Q: What surface of the target, an acylphosphatase from the Terrabacteria group, does this minibinder cover?

Target: MAREGGEHVRLTAWVRGRVQGVGFRWWTRARALELGLVGWARNTDDGRVEVVAEGEREACVKLLELLRGCDTPGRVVGVVERWSEPRGSLGGFMER

Starting binder: SIKKKVKKAKKLLKELKELLDKRGEGKIGKEISDLMNKVVKNYPEKADSVIAMLKVLIRIAKNIKDPKKLLAYIKDAKKSFKEFVEDVKKDNQ

Computed backbone of the complex, before any changes:
């Protein structure tokens, strides 16, 4: 059975480390837009960054790899991810 | 070292300014360069973050061929960079 490539999903990632006040949200948005993803990157009160991305599964997987990589601003210590159905109603990728 | 990171950041700022000058957007290029030079001068430990941001900005700007889309992208990036500067100030107080 052929499966539809580019399954549309939602990635939610909570990024821990020195990730606030270092340009991380802007960087994440820039990388997400290159991948054709919509969503947001938001500072949370506990010092993490919440990243929500909707789009093709492979693009979301690539974004997750970039968040865990060594090219981010600041320093990522850990990323916890959750996958879910897309919610829709998103037109771009925002910093919050 | 921090000094090497600052030098790298300044090199990337020169590259960005030259790129934007060639694309007819030298004024905004200078504004972004001035913002980021202030960051590396006053907060040299943030140079690695500036480097990471500039590498992405330069790559994306090179890939945008439409002058109107380039201008819109650079204006949006400048706004985000202004917010980054304010965040850096708050984090270091």
């Amino acid at each position: 059975m052929a499966r539809e490539g580019g399954e549309h999903v939602r990635l939610t990632a909570w990024v821990r480390g020195r990730v606030q006040g270092v340009g991380f949200r802007w960087w994440t948005r820039a990388r997400a837009l290159e991948l054709g993803l919509v969503g947001w990157a938001r500072n949370t009160d506990d010092g993490r960054v919440e990243v929500v991305a909707e789009g093709e599964r492979e693009a979301c997987v690539k974004l997750l790899e970039l968040l865990r990589g060594c090219d981010t601003p600041g320093r990522v210590v850990g990323v916890v991810e959750r996958w879910s159905e897309p919610r829709g109603s998103l037109g771009g990728f925002m910093e919050r | 070292s921090i000094k090497k990171k600052v030098k790298k950041a300044k090199k990337l700022l020169k590259e960005l300014k030259e790129l934007l000058d060639k694309r007819g957007e030298g004024k905004i290029g200078k504004e972004i360069s001035d913002l980021m030079n202030k960051v590396v001068k006053n907060y040299p430990e943030k140079a690695d973050s500036v480097i990471a941001m500039l590498k992405v900005l330069i790559r994306i700007a090179k890939n945008i061929k439409d002058p109107k889309k380039l201008l819109a992208y650079i204006k949006d990036a400048k706004k985000s960079f202004k917010e980054f500067v304010e965040d850096v100030k708050k984090d270091n107080q």

A: Binder helices 3 and 4 cover a target helix bearing W26, W27 and several charged residues, plus the loops around V22 and P73. Every structure and binding outcome here is computed, not measured.

Q: Each trial mutates the parent, the best binder so far. Trial 1 is D48N+L57Y+R59K+S80D. D48 and R59 pair with target R18 and E34, L57 and S80 touch target W26, and S80 hydrogen-bonds to target E95. True or false: it outperforms the parent.

A: False, predicted binding is far worse, with no reliable pose. D80 may repel target E95, though no mutation is isolated.

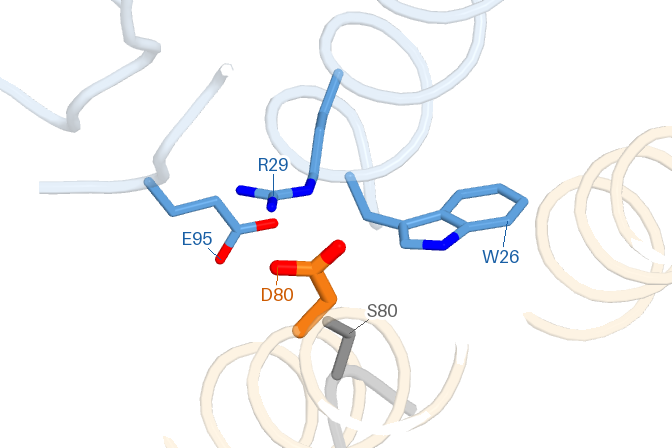
S80D near target W26 and E95, with the old side chain gray, the new orange and the target blue. In every panel, a dashed line is a polar contact in that particular model; the text goes by what most predictions agree on, which may be fewer bonds.

Q: Trial 2 is M53D+F81Y. Both original residues touch target W26, and M53 also meets G23. Does it outperform the parent?

A: No, it is predicted to fall far short and finds no convincing pose. Burying aspartate against tryptophan is probably costly.

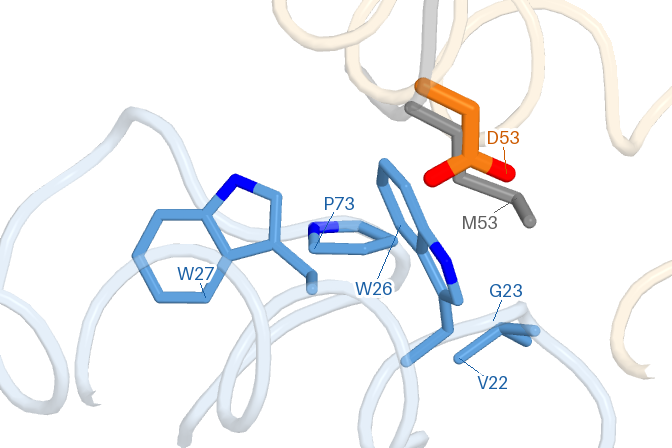
M53D, overlaid on the parent's pose, near target G23 and W26.

Q: Trial 3 is R59K+I60R+D76E+V88H. R59 and D76 pair with target E34 and R29, I60 touches target A30 and E34, and V88 grazes target G21. Where does it land?

A: Far below the parent in prediction, its placement uncertain. R60 may bring unwelcome charge near target R31.

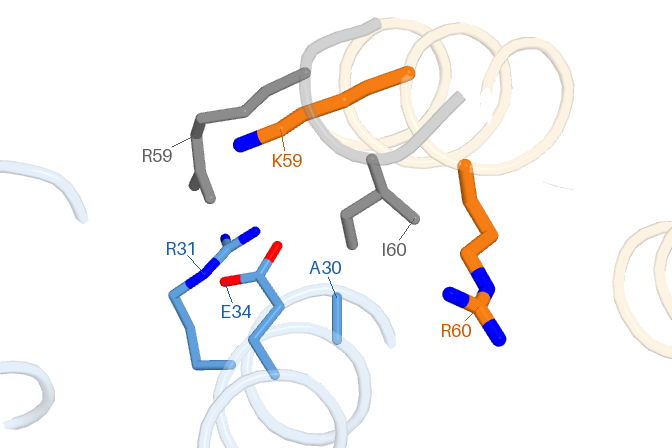
R59K+I60R near target A30, R31 and E34.

Q: Trial 4 is A52I+M53T+I60H+F84S. The originals cover target P73, W26, A30 and V22, respectively. True or false: it beats the parent.

A: False, expected binding is far weaker, without a dependable pose. Losing so much nonpolar surface plausibly hurts.

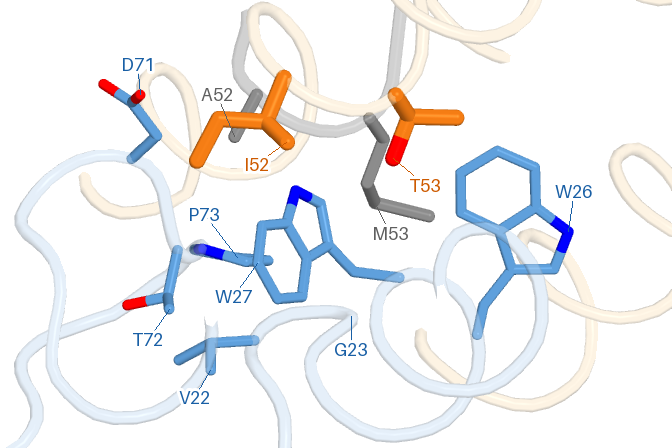
A52I+M53T, overlaid on the parent's pose, near target W26 and P73.

Q: Trial 5 is V56E+E83Q. V56 touches target W26, W27 and R31, while E83 sits near target E95. Does it outperform the parent?

A: No, the prediction is far worse. E56 pairs with target R31 but leaves W26 and approaches E34; Q83 skims target R25. Charge probably suits this aromatic patch poorly.

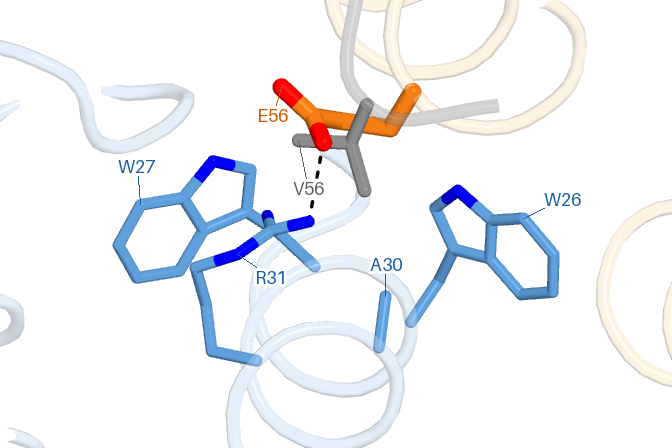
V56E near target W26, W27 and R31.

Q: Trial 6 is K8E+A52V. K8, on helix 1, has no steady target contact; A52 touches target P73. Where does it land?

A: Above the parent in predicted binding, so both mutations carry forward. E8 stays off the interface. V52 may fit target P73 more fully, though its effect isn't isolated.

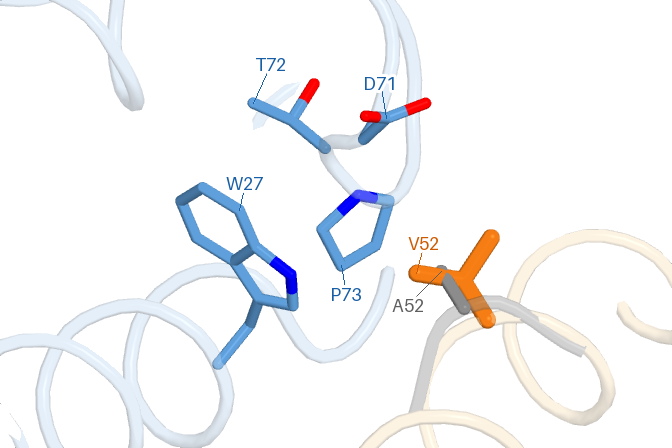
A52V near target T72 and P73.

Q: Trial 7 is D87G, replacing the helix 4 partner of target R25. True or false: it outperforms the parent.

A: False, modelled binding is far weaker. The salt bridge disappears, G87 only brushes target V22, and the binder shifts. Glycine may also loosen the helix.

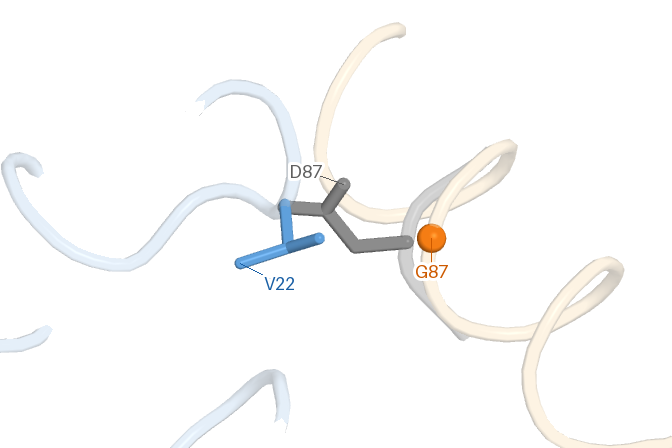
D87G near target V22, with the parent overlaid on the new pose.

Q: Trial 8 is V56T. In this parent, V56 rests against target W26. Does it outperform the parent?

A: Yes, by a large predicted margin, and it becomes the parent. T56 touches both target tryptophans and hydrogen-bonds to W27. Threonine keeps valine's shape while adding an uncharged hydroxyl, which likely explains the gain.

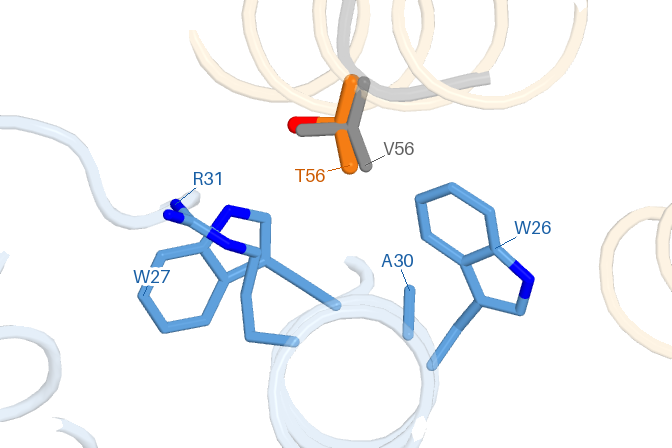
V56T near target W26 and W27.

Q: Trial 9 is I60V, at the end of helix 3 that touches target E34. Where does it land?

A: Far below the parent, as predicted binding goes. V60 still touches target E34, while binder S49 loses contact with target P73. The contacts don't explain so large a drop.

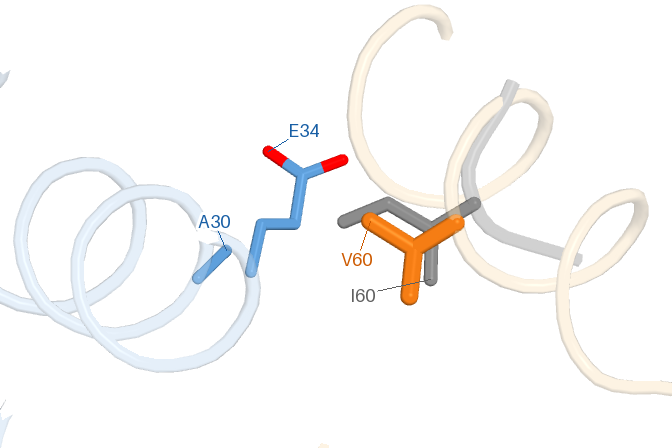
I60V near target A30 and E34.

Q: Trial 10 is M53R+I60Q+A77G+F81Y. M53 and F81 touch target W26, A77 grazes it, and I60 meets target E34. True or false: it beats the parent.

A: False, it is predicted to do far worse, with no trustworthy pose. Arginine may crowd the nonpolar center, and glycine may weaken helix 4.

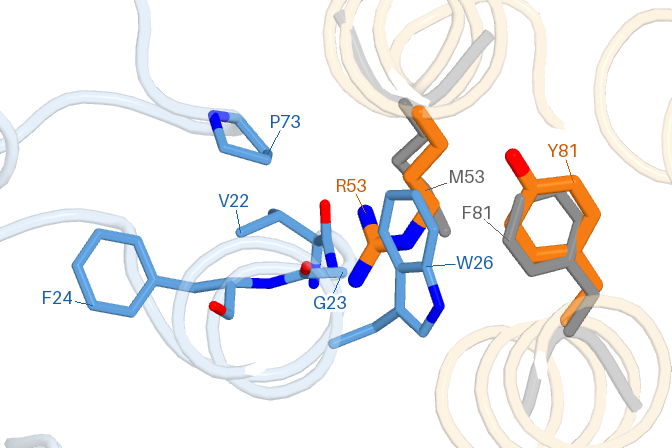
M53R+F81Y, overlaid on the parent's pose, near target G23 and W26.

Q: Trial 11 is S49N+M53L+I60V+A77S. S49 touches target V22 and P73 and hydrogen-bonds to G74's backbone. M53 covers target G23 and W26, I60 meets E34, and A77 grazes W26. Does it outperform the parent?

A: Yes, predicted binding improves, and all four carry forward. N49 hydrogen-bonds to the backbones of target V22 and G74, L53 additionally reaches P73, and S77 hydrogen-bonds to W26. Together they may offset I60V, unfavorable alone. Binder D48 loses its salt bridge, and D87 now touches target G21.

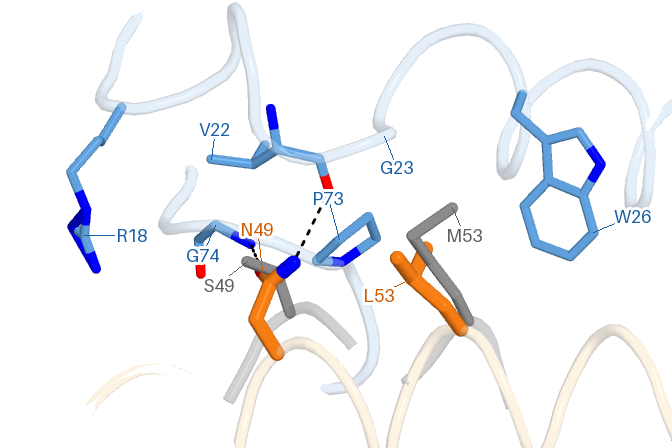
S49N+M53L near target V22, W26, P73 and G74.

Q: Trial 12 is V52H+F81Y+E83R+D87E. V52 touches target T72 and P73, F81 meets W26, E83 skims R25, and D87 touches G21. Where does it land?

A: Far below the parent in prediction, with no settled pose. Histidine may be too bulky against the target loop.

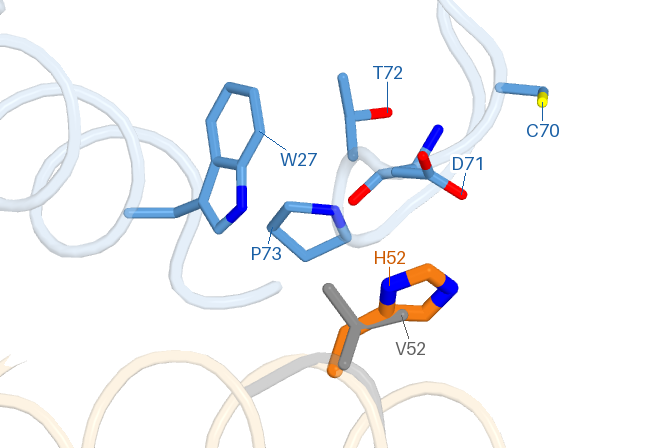
V52H, overlaid on the parent's pose, near target T72 and P73.

Q: Trial 13 is L53R+V60S+S80R+E83Q. L53 and S80 flank target W26, with S80 bonded to E95; V60 touches target E34 and E83 skims R25. True or false: it outperforms the parent.

A: False, expected binding is far poorer and the pose doubtful. Arginines probably crowd target W26.

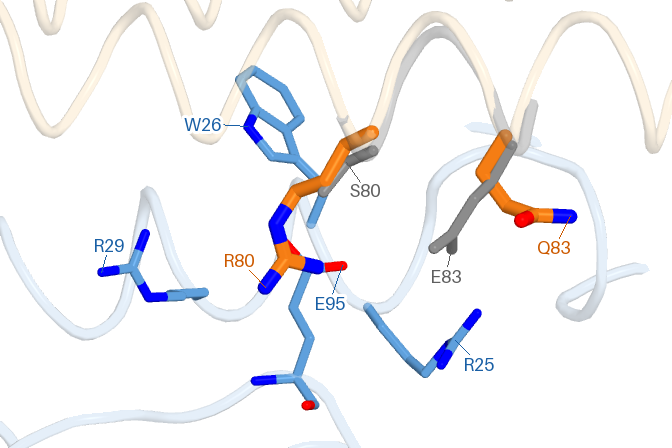
S80R+E83Q, overlaid on the parent's pose, near target R25, W26 and E95.

Q: Trial 14 is R59Q+F81M. R59 pairs with target E34, close to R31; F81 touches target W26. Does it outperform the parent?

A: No, it falls far short in prediction. Q59 makes no lasting contact, M81 still touches target W26, and binder N49 lets go of target P73 and G74. Losing either the salt bridge or the aromatic ring could matter.

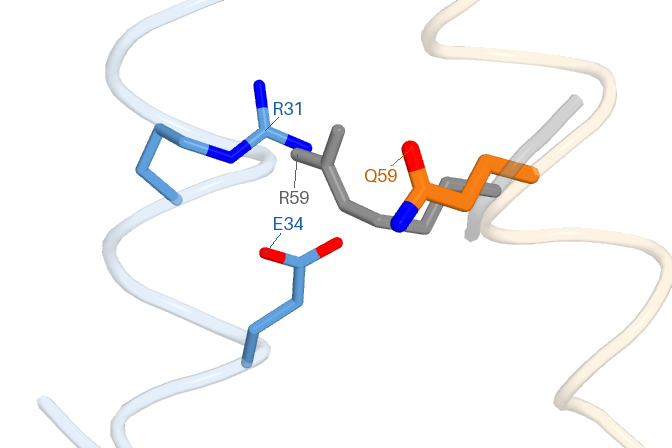
R59Q near target R31 and E34.

Q: Trial 15 is V60L. V60 touches target E34. Where does it land?

A: On par in predicted binding, so the parent stays. L60 also reaches target A30, apparently to little benefit.

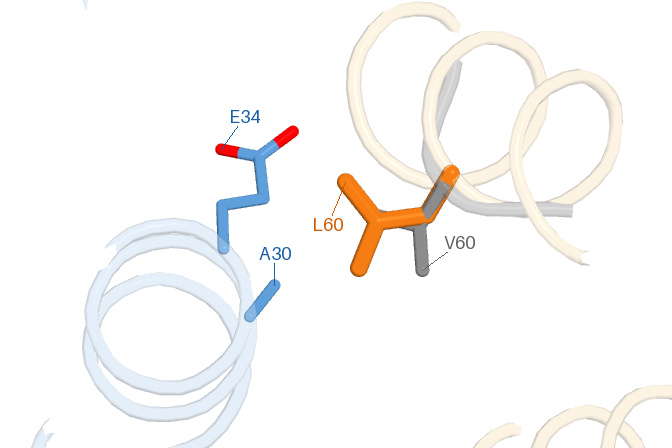
V60L near target A30 and E34.

Q: Trial 16 is V52T+R59Y. V52 touches target T72 and P73; R59 pairs with target E34. True or false: it beats the parent.

A: False, predicted binding drops sharply, leaving no credible pose. Tyrosine cannot keep the salt bridge, and a hydroxyl may suit target P73 poorly.

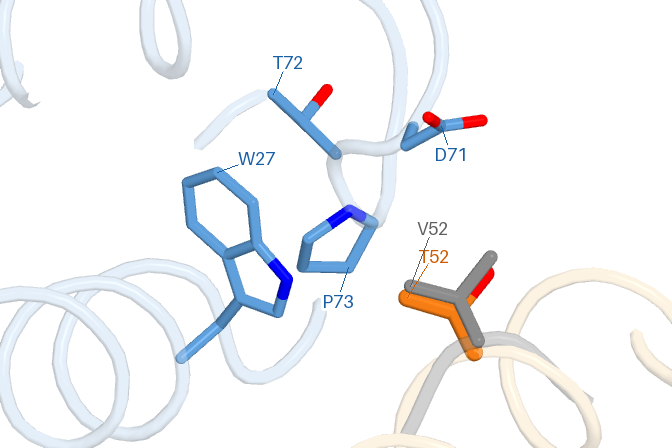
V52T, overlaid on the parent's pose, near target T72 and P73.

Q: Trial 17 is L53F+D76W+F84L+D87R. L53 covers target G23, W26 and P73, D76 pairs with R29, F84 touches V22, and D87 meets G21. Does it outperform the parent?

A: No, the prediction is far worse. W76 spreads over target W26, R29 and A30 and hydrogen-bonds to E95, but the salt bridge is gone. F53 trades target P73 for V22; L84 and R87 keep their predecessors' partners. Extra contact apparently cannot compensate for the losses.

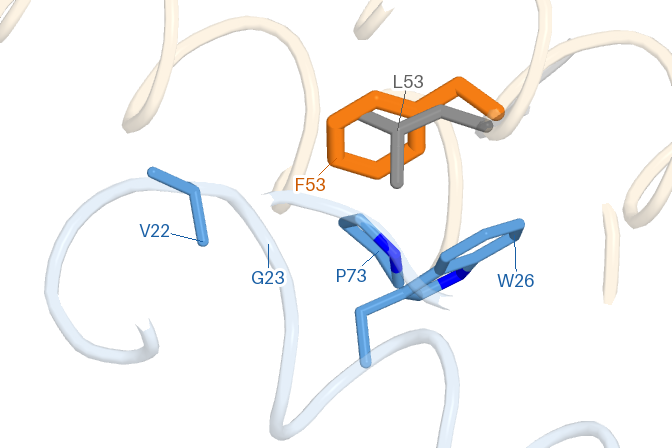
L53F near target V22, G23, W26 and P73.

Q: Trial 18 is N49L+T56D+V60A+D76N. N49 hydrogen-bonds to target V22 and G74, T56 to W27, V60 touches E34, and D76 pairs with R29. Where does it land?

A: Far below the parent in prediction, with no clear pose. Leucine's side chain cannot hydrogen-bond, N76 loses its charge, and D56 brings charge beside the tryptophans; any could contribute.

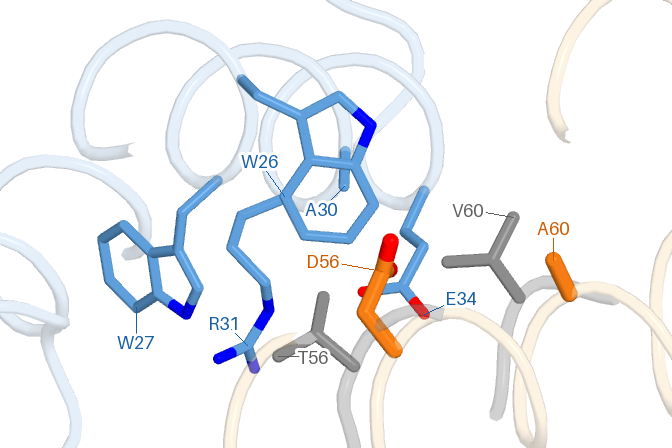
T56D+V60A, overlaid on the parent's pose, near target W26, W27 and E34.

Q: Which design is best overall?

A: The trial 11 design, carrying K8E+S49N+A52V+M53L+V56T+I60V+A77S. Its predicted binding is far better than the start's, with a confidently modelled interface.

Final binder: SIKKKVKEAKKLLKELKELLDKRGEGKIGKEISDLMNKVVKNYPEKADNVIVLLKTLIRVAKNIKDPKKLLAYIKDSKKSFKEFVEDVKKDNQ

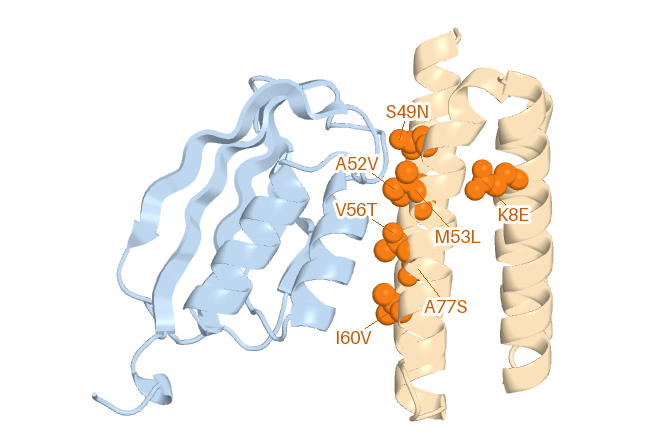
The final complex, with the target pale blue, the binder pale orange and the changed side chains as orange spheres.

Q: What does this target want from a binder?

A: The predictions favor surrounding target W26 with nonpolar binder residues L53, L57 and F81, plus small hydroxyls at S77 and S80. The clearest single gain is binder T56, hydrogen-bonded to target W27. Against the target loops, they favor a backbone-bonding amide at binder 49, compact valine at 52 and nonpolar F84.

At the rim, they favor keeping binder R59 and D76 opposite target E34 and R29, and an aliphatic residue at 60, its best size depending on context. They disfavor glycine at 87 and, though only tested in combinations, charges at 53, 56 or 80 and tyrosine at 81.